The target is 3-dehydroquinate dehydratase from Methanococcus maripaludis.

Target sequence: MICIPVIDENVSDAINSAKEALKYGDIVEFRVDLLNDVTFEDIEKFSKIPSILTIRAEWEGGAWKKSDNERIELLKYAIKNNAKFIDIELKEERNLELVKYRNEIGSKTKIIVSYHDFEKTPEIDELIDVVEKELKIGDIAKFATFAHSKEDTLKILNLMNKYSGKIIAIGMGESGKLTRILGLDFGSILTFASMEGKASAPGQVDVKKLKEILELIE

Starting minibinder: SERAARRAALRETLMALRRARRAEAFLDARAVALRKIAGTREGRRRLRENAEIREIIGEMLDILGYAKREIIRAERQ

Here is the predicted structure of the unmutated complex.
Amino acid sequence: MICIPVIDENVSDAINSAKEALKYGDIVEFRVDLLNDVTFEDIEKFSKIPSILTIRAEWEGGAWKKSDNERIELLKYAIKNNAKFIDIELKEERNLELVKYRNEIGSKTKIIVSYHDFEKTPEIDELIDVVEKELKIGDIAKFATFAHSKEDTLKILNLMNKYSGKIIAIGMGESGKLTRILGLDFGSILTFASMEGKASAPGQVDVKKLKEILELIE
Amino acid sequence: SERAARRAALRETLMALRRARRAEAFLDARAVALRKIAGTREGRRRLRENAEIREIIGEMLDILGYAKREIIRAERQ
């Protein structure tokens, strides 16, 4: 699946961006933490769109400013509304509470457990430990780490292959670009691409260019 | 097993290399065709886009070639 992040600051713009993105990608990621304000009704709207709902904690590089309890309650509401996916951090102490809730109400929501290192790509044994812990908690393991070299990129690709069908892995930065292009072939469940003209971060690939490359290497 | 994982990784790498080489050949052929219309604004735009994708495929060939050599080296140890 090709996932397109939606990073708008208001709900109306986010919904419009999602509709446009779904002409090219298979799913969107709503960065709910980037919205100026969000209500439970807004979570319900997002949950009806093929999406990942992510309310990224500030201590994991996000912009969520309200309480952790409010963050957890909004994610529970996404689960209640059968959102396709939610993202919750490995470091979030209440992540098992979300899994328990999903199971108790029989929700169809799949839970992505995520880890970020914005500075480097850890040694392979550390990343294996992260992935194993994430799979013990949720349905899908995720990590995004900054790649500084070809060796970092290969490490990430090898881990995708090891956990094929159970993982989302990203090499951030220019040196990690090939993890976004080759990820699906190596077993990553999805890869992230940007809408045309919005690929401003190093290593991001425009969705139209990504789709052409994937067709050529089919 | 560790040996089975390495062999699966090698197989995937070899398949990816073959697909990337096929893409390389296609893009090289398309560049020849696009050069025939490079006197137009549209032709120059298409040639530039083809070159950008070709560069990415070249990087892909490099990293996959490196991956292949590393897997083979690890197998001999």

All structures and binding outcomes here are computed predictions, not measurements.

## Mutant 1

Could A5L+E12R weaken the interaction with the target?

Result: Unlikely; predicted binding strengthens, and this becomes the working design. On the binder's first helix, L5 gains packing against target K162 and a backbone hydrogen bond to N161. Where E12 only grazed the target, R12 hydrogen-bonds to N161 and S164 and rests on F186. Losing a negative charge near target D185 may help, though neither swap is tested alone.

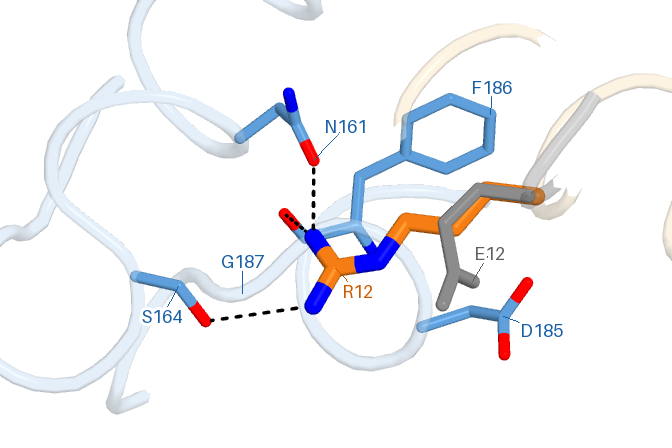
E12R beside target N161, S164, D185 and F186, with the old side chain gray, the new one orange and target residues blue. These views use one predicted model apiece and draw its polar contacts as dashes; the discussion ignores those that don't recur across predictions.

## Mutant 2

If only improved binding counts, does L5D+R22K qualify?

Result: It doesn't; predicted binding is flat. The binder loses L5's contacts with target N161 and K162, and R22's hydrogen bond to the backbone of target E218, suggesting these are dispensable.

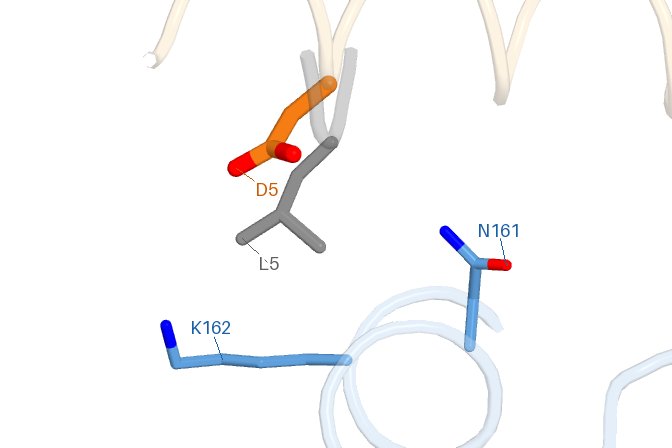
L5D beside target N161 and K162.

## Mutant 3

Any binding penalty from R12K+A38G?

Result: None is predicted, and no bonus either. Lysine keeps the positive charge and still reaches target N161 and F186, which may let it stand in for arginine. Binder position 38, in a loop, has no lasting target contact either way.

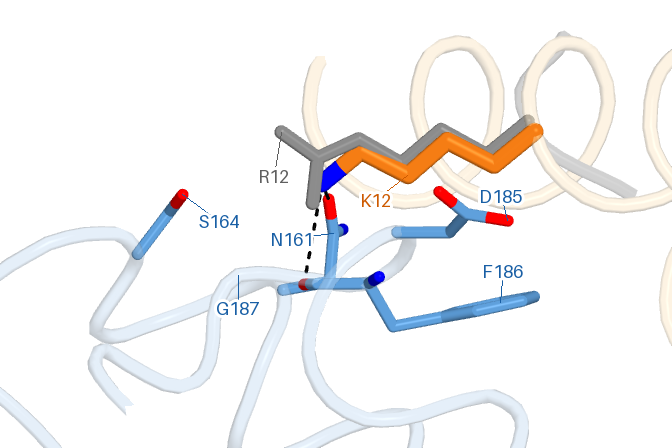
R12K near target N161, S164, D185 and F186.

## Mutant 4

Would A9S+I63V help or hurt the interaction?

Result: Hurt, and badly, in the prediction. On the binder's second helix, the shorter V63 keeps target K150, L154 and L178 but loses T153. Binder S9 lacks alanine's faint touch on target N161, and the whole binder shifts, breaking its hydrogen bonds from L5 and R12 to that residue. Either swap could be responsible.

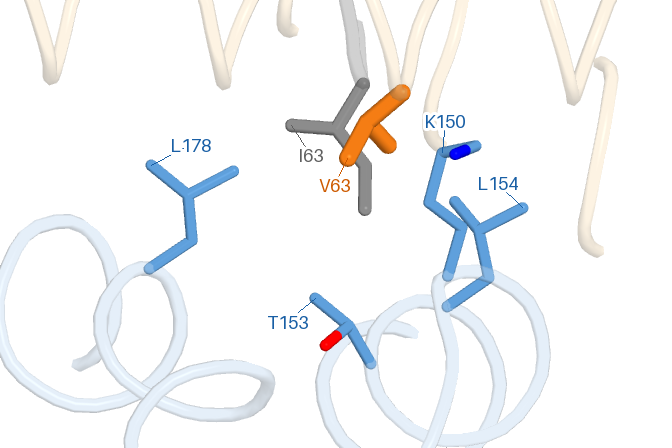
I63V among target K150, T153, L154 and L178.

## Mutant 5

Is it fair to say that L5N+R12H outperforms the working design?

Result: No; modelled binding is on par. Binder N5 lets go of target N161 and K162. H12 stays against target F186 and trades hydrogen bonds with N161 and S164 for bonds with D185, so this binder position seems to have a choice of polar partners.

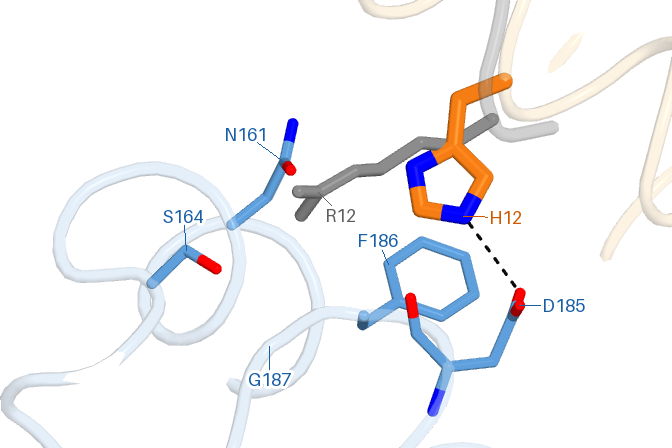
R12H near target N161, S164, D185 and F186.

## Mutant 6

Does I53N+M60D weaken or strengthen the association?

Result: It is predicted to weaken it greatly. Binder M60 lies against target L178, L182 and I217, whereas D60 reaches only L178. Binder N53 still meets target I213 and adds hydrogen bonds to K209 and E212. Putting a charge on a hydrophobic patch is a plausible cost, but the two swaps cannot be separated.

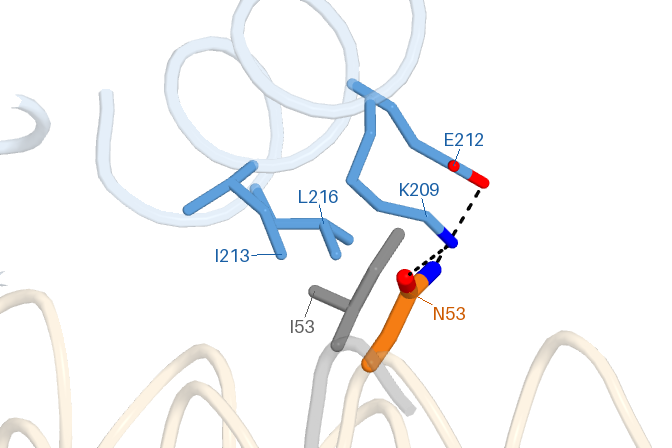
I53N beside target K209, E212, I213 and L216.

## Mutant 7

Could A9M loosen the binder's hold on the target?

Result: Unlikely; it is expected to tighten it slightly, and the swap joins the working design. Alanine only brushes target N161, while methionine extends across L157, N158, N161 and F186. Its long, flexible side chain probably fills space left open, although binder R19 loses a salt bridge to target D185.

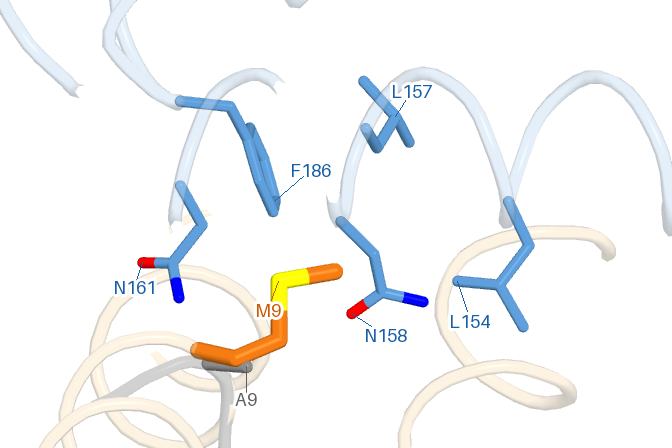
A9M among target L157, N158, N161 and F186.

## Mutant 8

With a budget only for better binders, does A8Y+R19S make the cut?

Result: It doesn't; computed binding is level. Despite its size, binder Y8 hardly meets target N161, just like alanine. S19 gives up arginine's packing on target E218 but stays against I217 and hydrogen-bonds to its backbone, perhaps an even trade.

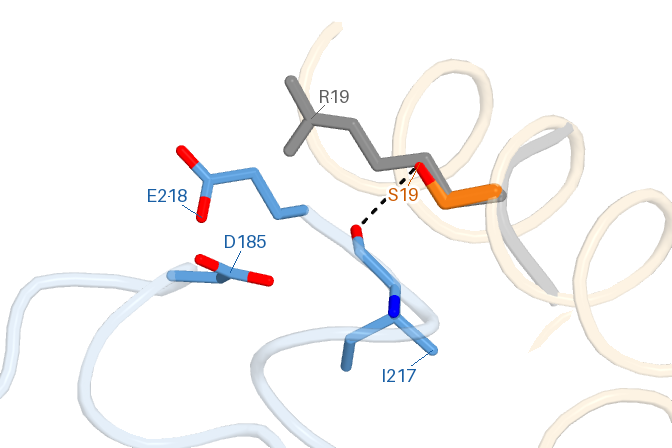
R19S near target D185, I217 and E218.

## Mutant 9

Does D62E+I63Q carry a binding penalty?

Result: The prediction shows neither penalty nor bonus. Binder E62 loses aspartate's salt bridge to target K150, and Q63 keeps target K150 and L178 while dropping T153. Glutamine may be long enough to replace some of isoleucine's packing.

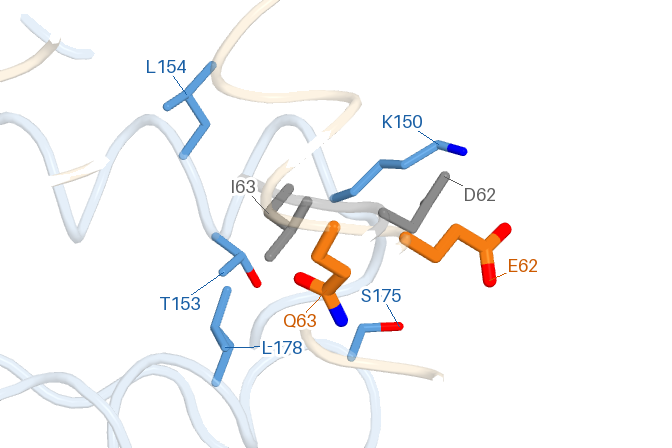
D62E+I63Q beside target K150, T153, L154 and L178.

## Mutant 10

Would A8R+I63Q help or hurt binding?

Result: Neither, really, as modelled. Binder R8 turns a glancing contact with target N161 into hydrogen bonds. Q63 bonds to the backbone of target S175 and keeps L178, but leaves K150 and T153. The new bonds may do little more than replace bonds to water.

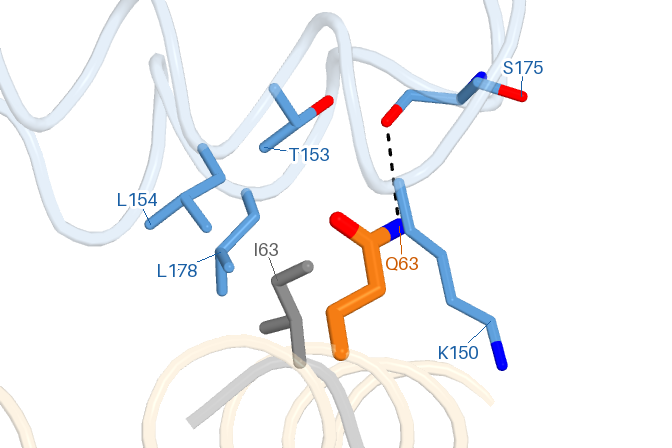
I63Q near target K150, T153, S175 and L178.

## Mutant 11

Is it accurate to say that M9T outperforms the working design?

Result: No; it is predicted to underperform. Threonine hydrogen-bonds to target N161 but forfeits methionine's packing across L157, N158, N161 and F186, and binder R12 loses its bonds to target N161 and S164. A short polar side chain seems a poor substitute for nonpolar reach here.

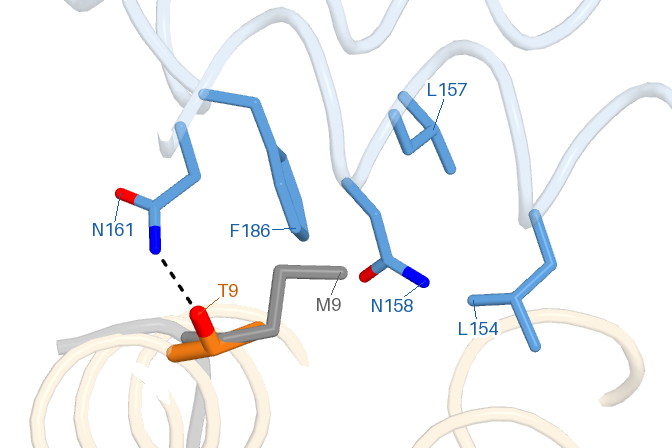
M9T among target L157, N158, N161 and F186.

## Mutant 12

Does I56Y weaken or strengthen the association with the target?

Result: It does neither in the prediction. Isoleucine touches target I213, and tyrosine adds K177, I181 and K209, while binder A67 parts from target L154. The contacts don't explain why the broader coverage brings no gain.

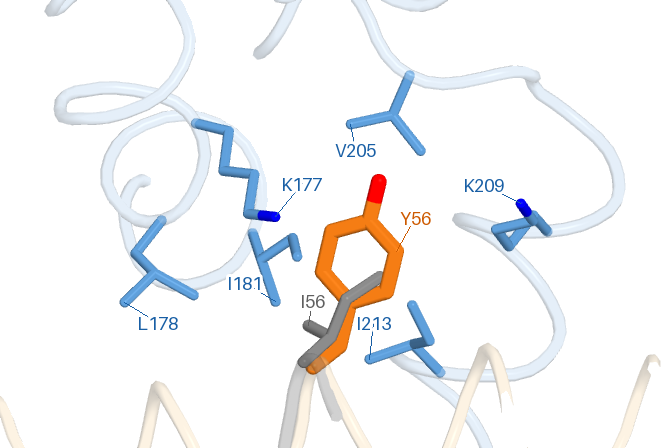
I56Y beside target K177, I181, K209 and I213.

## Mutant 13

Could A16L+I63F weaken the interaction?

Result: Unlikely; modelled binding strengthens, and both swaps enter the working design. Binder L16 keeps alanine's contact with target F186 and adds D185. F63 retains target K150, T153 and L178 and also reaches L154, L157 and L182. The ring plausibly fills this leucine-rich patch more fully, though either swap may supply the gain.

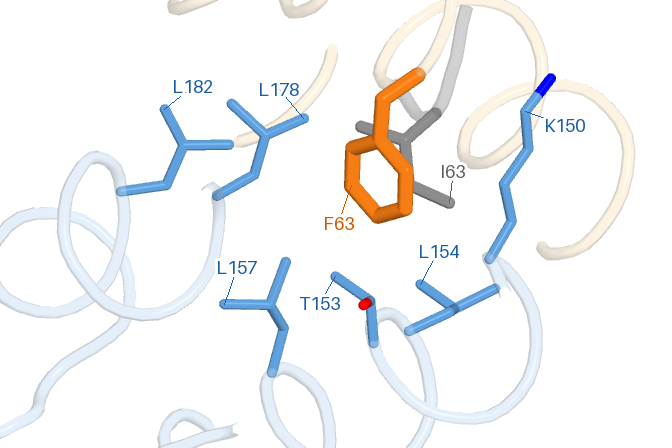
I63F among target K150, T153, L154, L157, L178 and L182.

## Mutant 14

If a mutant must improve binding to be kept, does M9L+L14R qualify?

Result: It doesn't; expected binding is about the same. Binder L9 loses target L157 but still covers N158, N161 and F186, apparently enough to replace methionine. Binder position 14 makes no persistent target contact before or after.

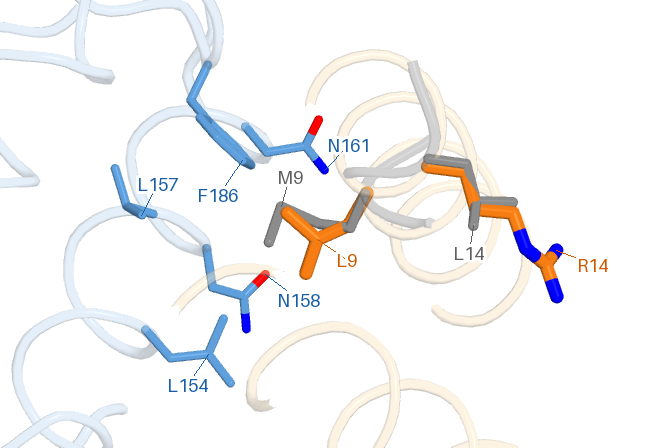
M9L+L14R, shown with target L157, N158, N161 and F186.

## Mutant 15

Any cost to binding from M9L+F26V?

Result: None is computed, nor any gain. Binder L9 again keeps methionine's target partners apart from L157. V26 leans on target L216 as phenylalanine does, suggesting that this contact needs no ring.

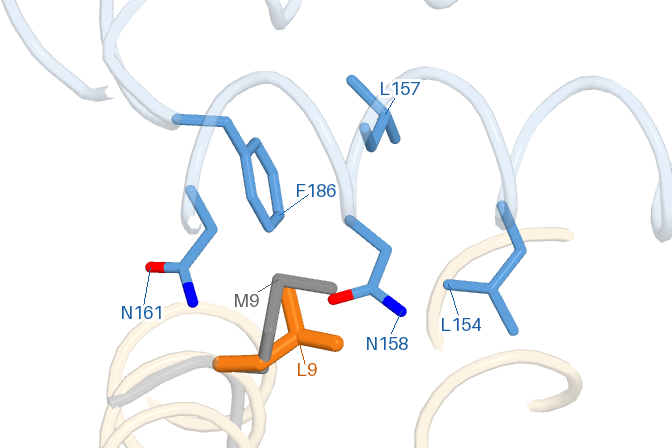
M9L beside target L157, N158, N161 and F186.

## What does this target want from a binder?

The best design overall is mutant 13, which carries A5L+A9M+E12R+A16L+I63F and is predicted to bind far better than the start.

Final sequence: SERALRRAMLRRTLMLLRRARRAEAFLDARAVALRKIAGTREGRRRLRENAEIREIIGEMLDFLGYAKREIIRAERQ

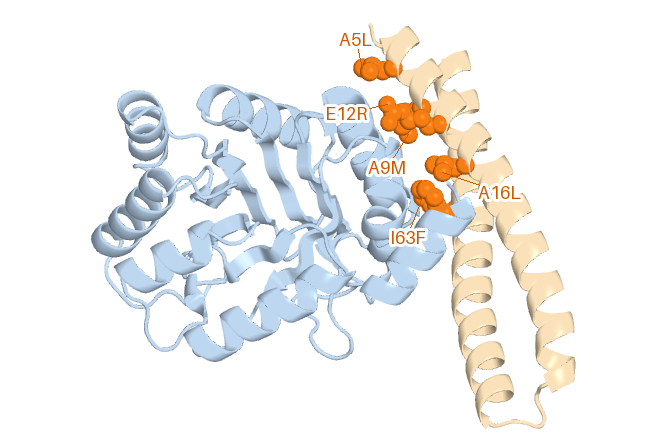
The final complex, with the target pale blue, the binder pale orange and side chains that differ from the start as orange spheres.

On the binder's first helix, the predictions favor a sizeable nonpolar residue at position 9, methionine or leucine, against target N158, N161 and F186. Position 12 accepts arginine, lysine or histidine, each pairing hydrogen bonds with packing on target F186. Leucines at binder positions 5 and 16 arrive in favorable pairs, though L5 appears replaceable.

On the second helix, they favor hydrophobic coverage: F63 in the target's patch of L154, L157, L178 and L182, M60 against target L182 and I217, and I53 against target I213. Binder R30, E52 and E59 form salt bridges with target E212, K209 and K177 respectively, but their worth is untested.

The predictions argue against threonine at binder position 9 and against the pairs A9S+I63V and I53N+M60D, all of which shrink nonpolar side chains or make them polar. Extra contacts alone are no guarantee, since mutants that add them at binder positions 8 and 56 bring no predicted gain.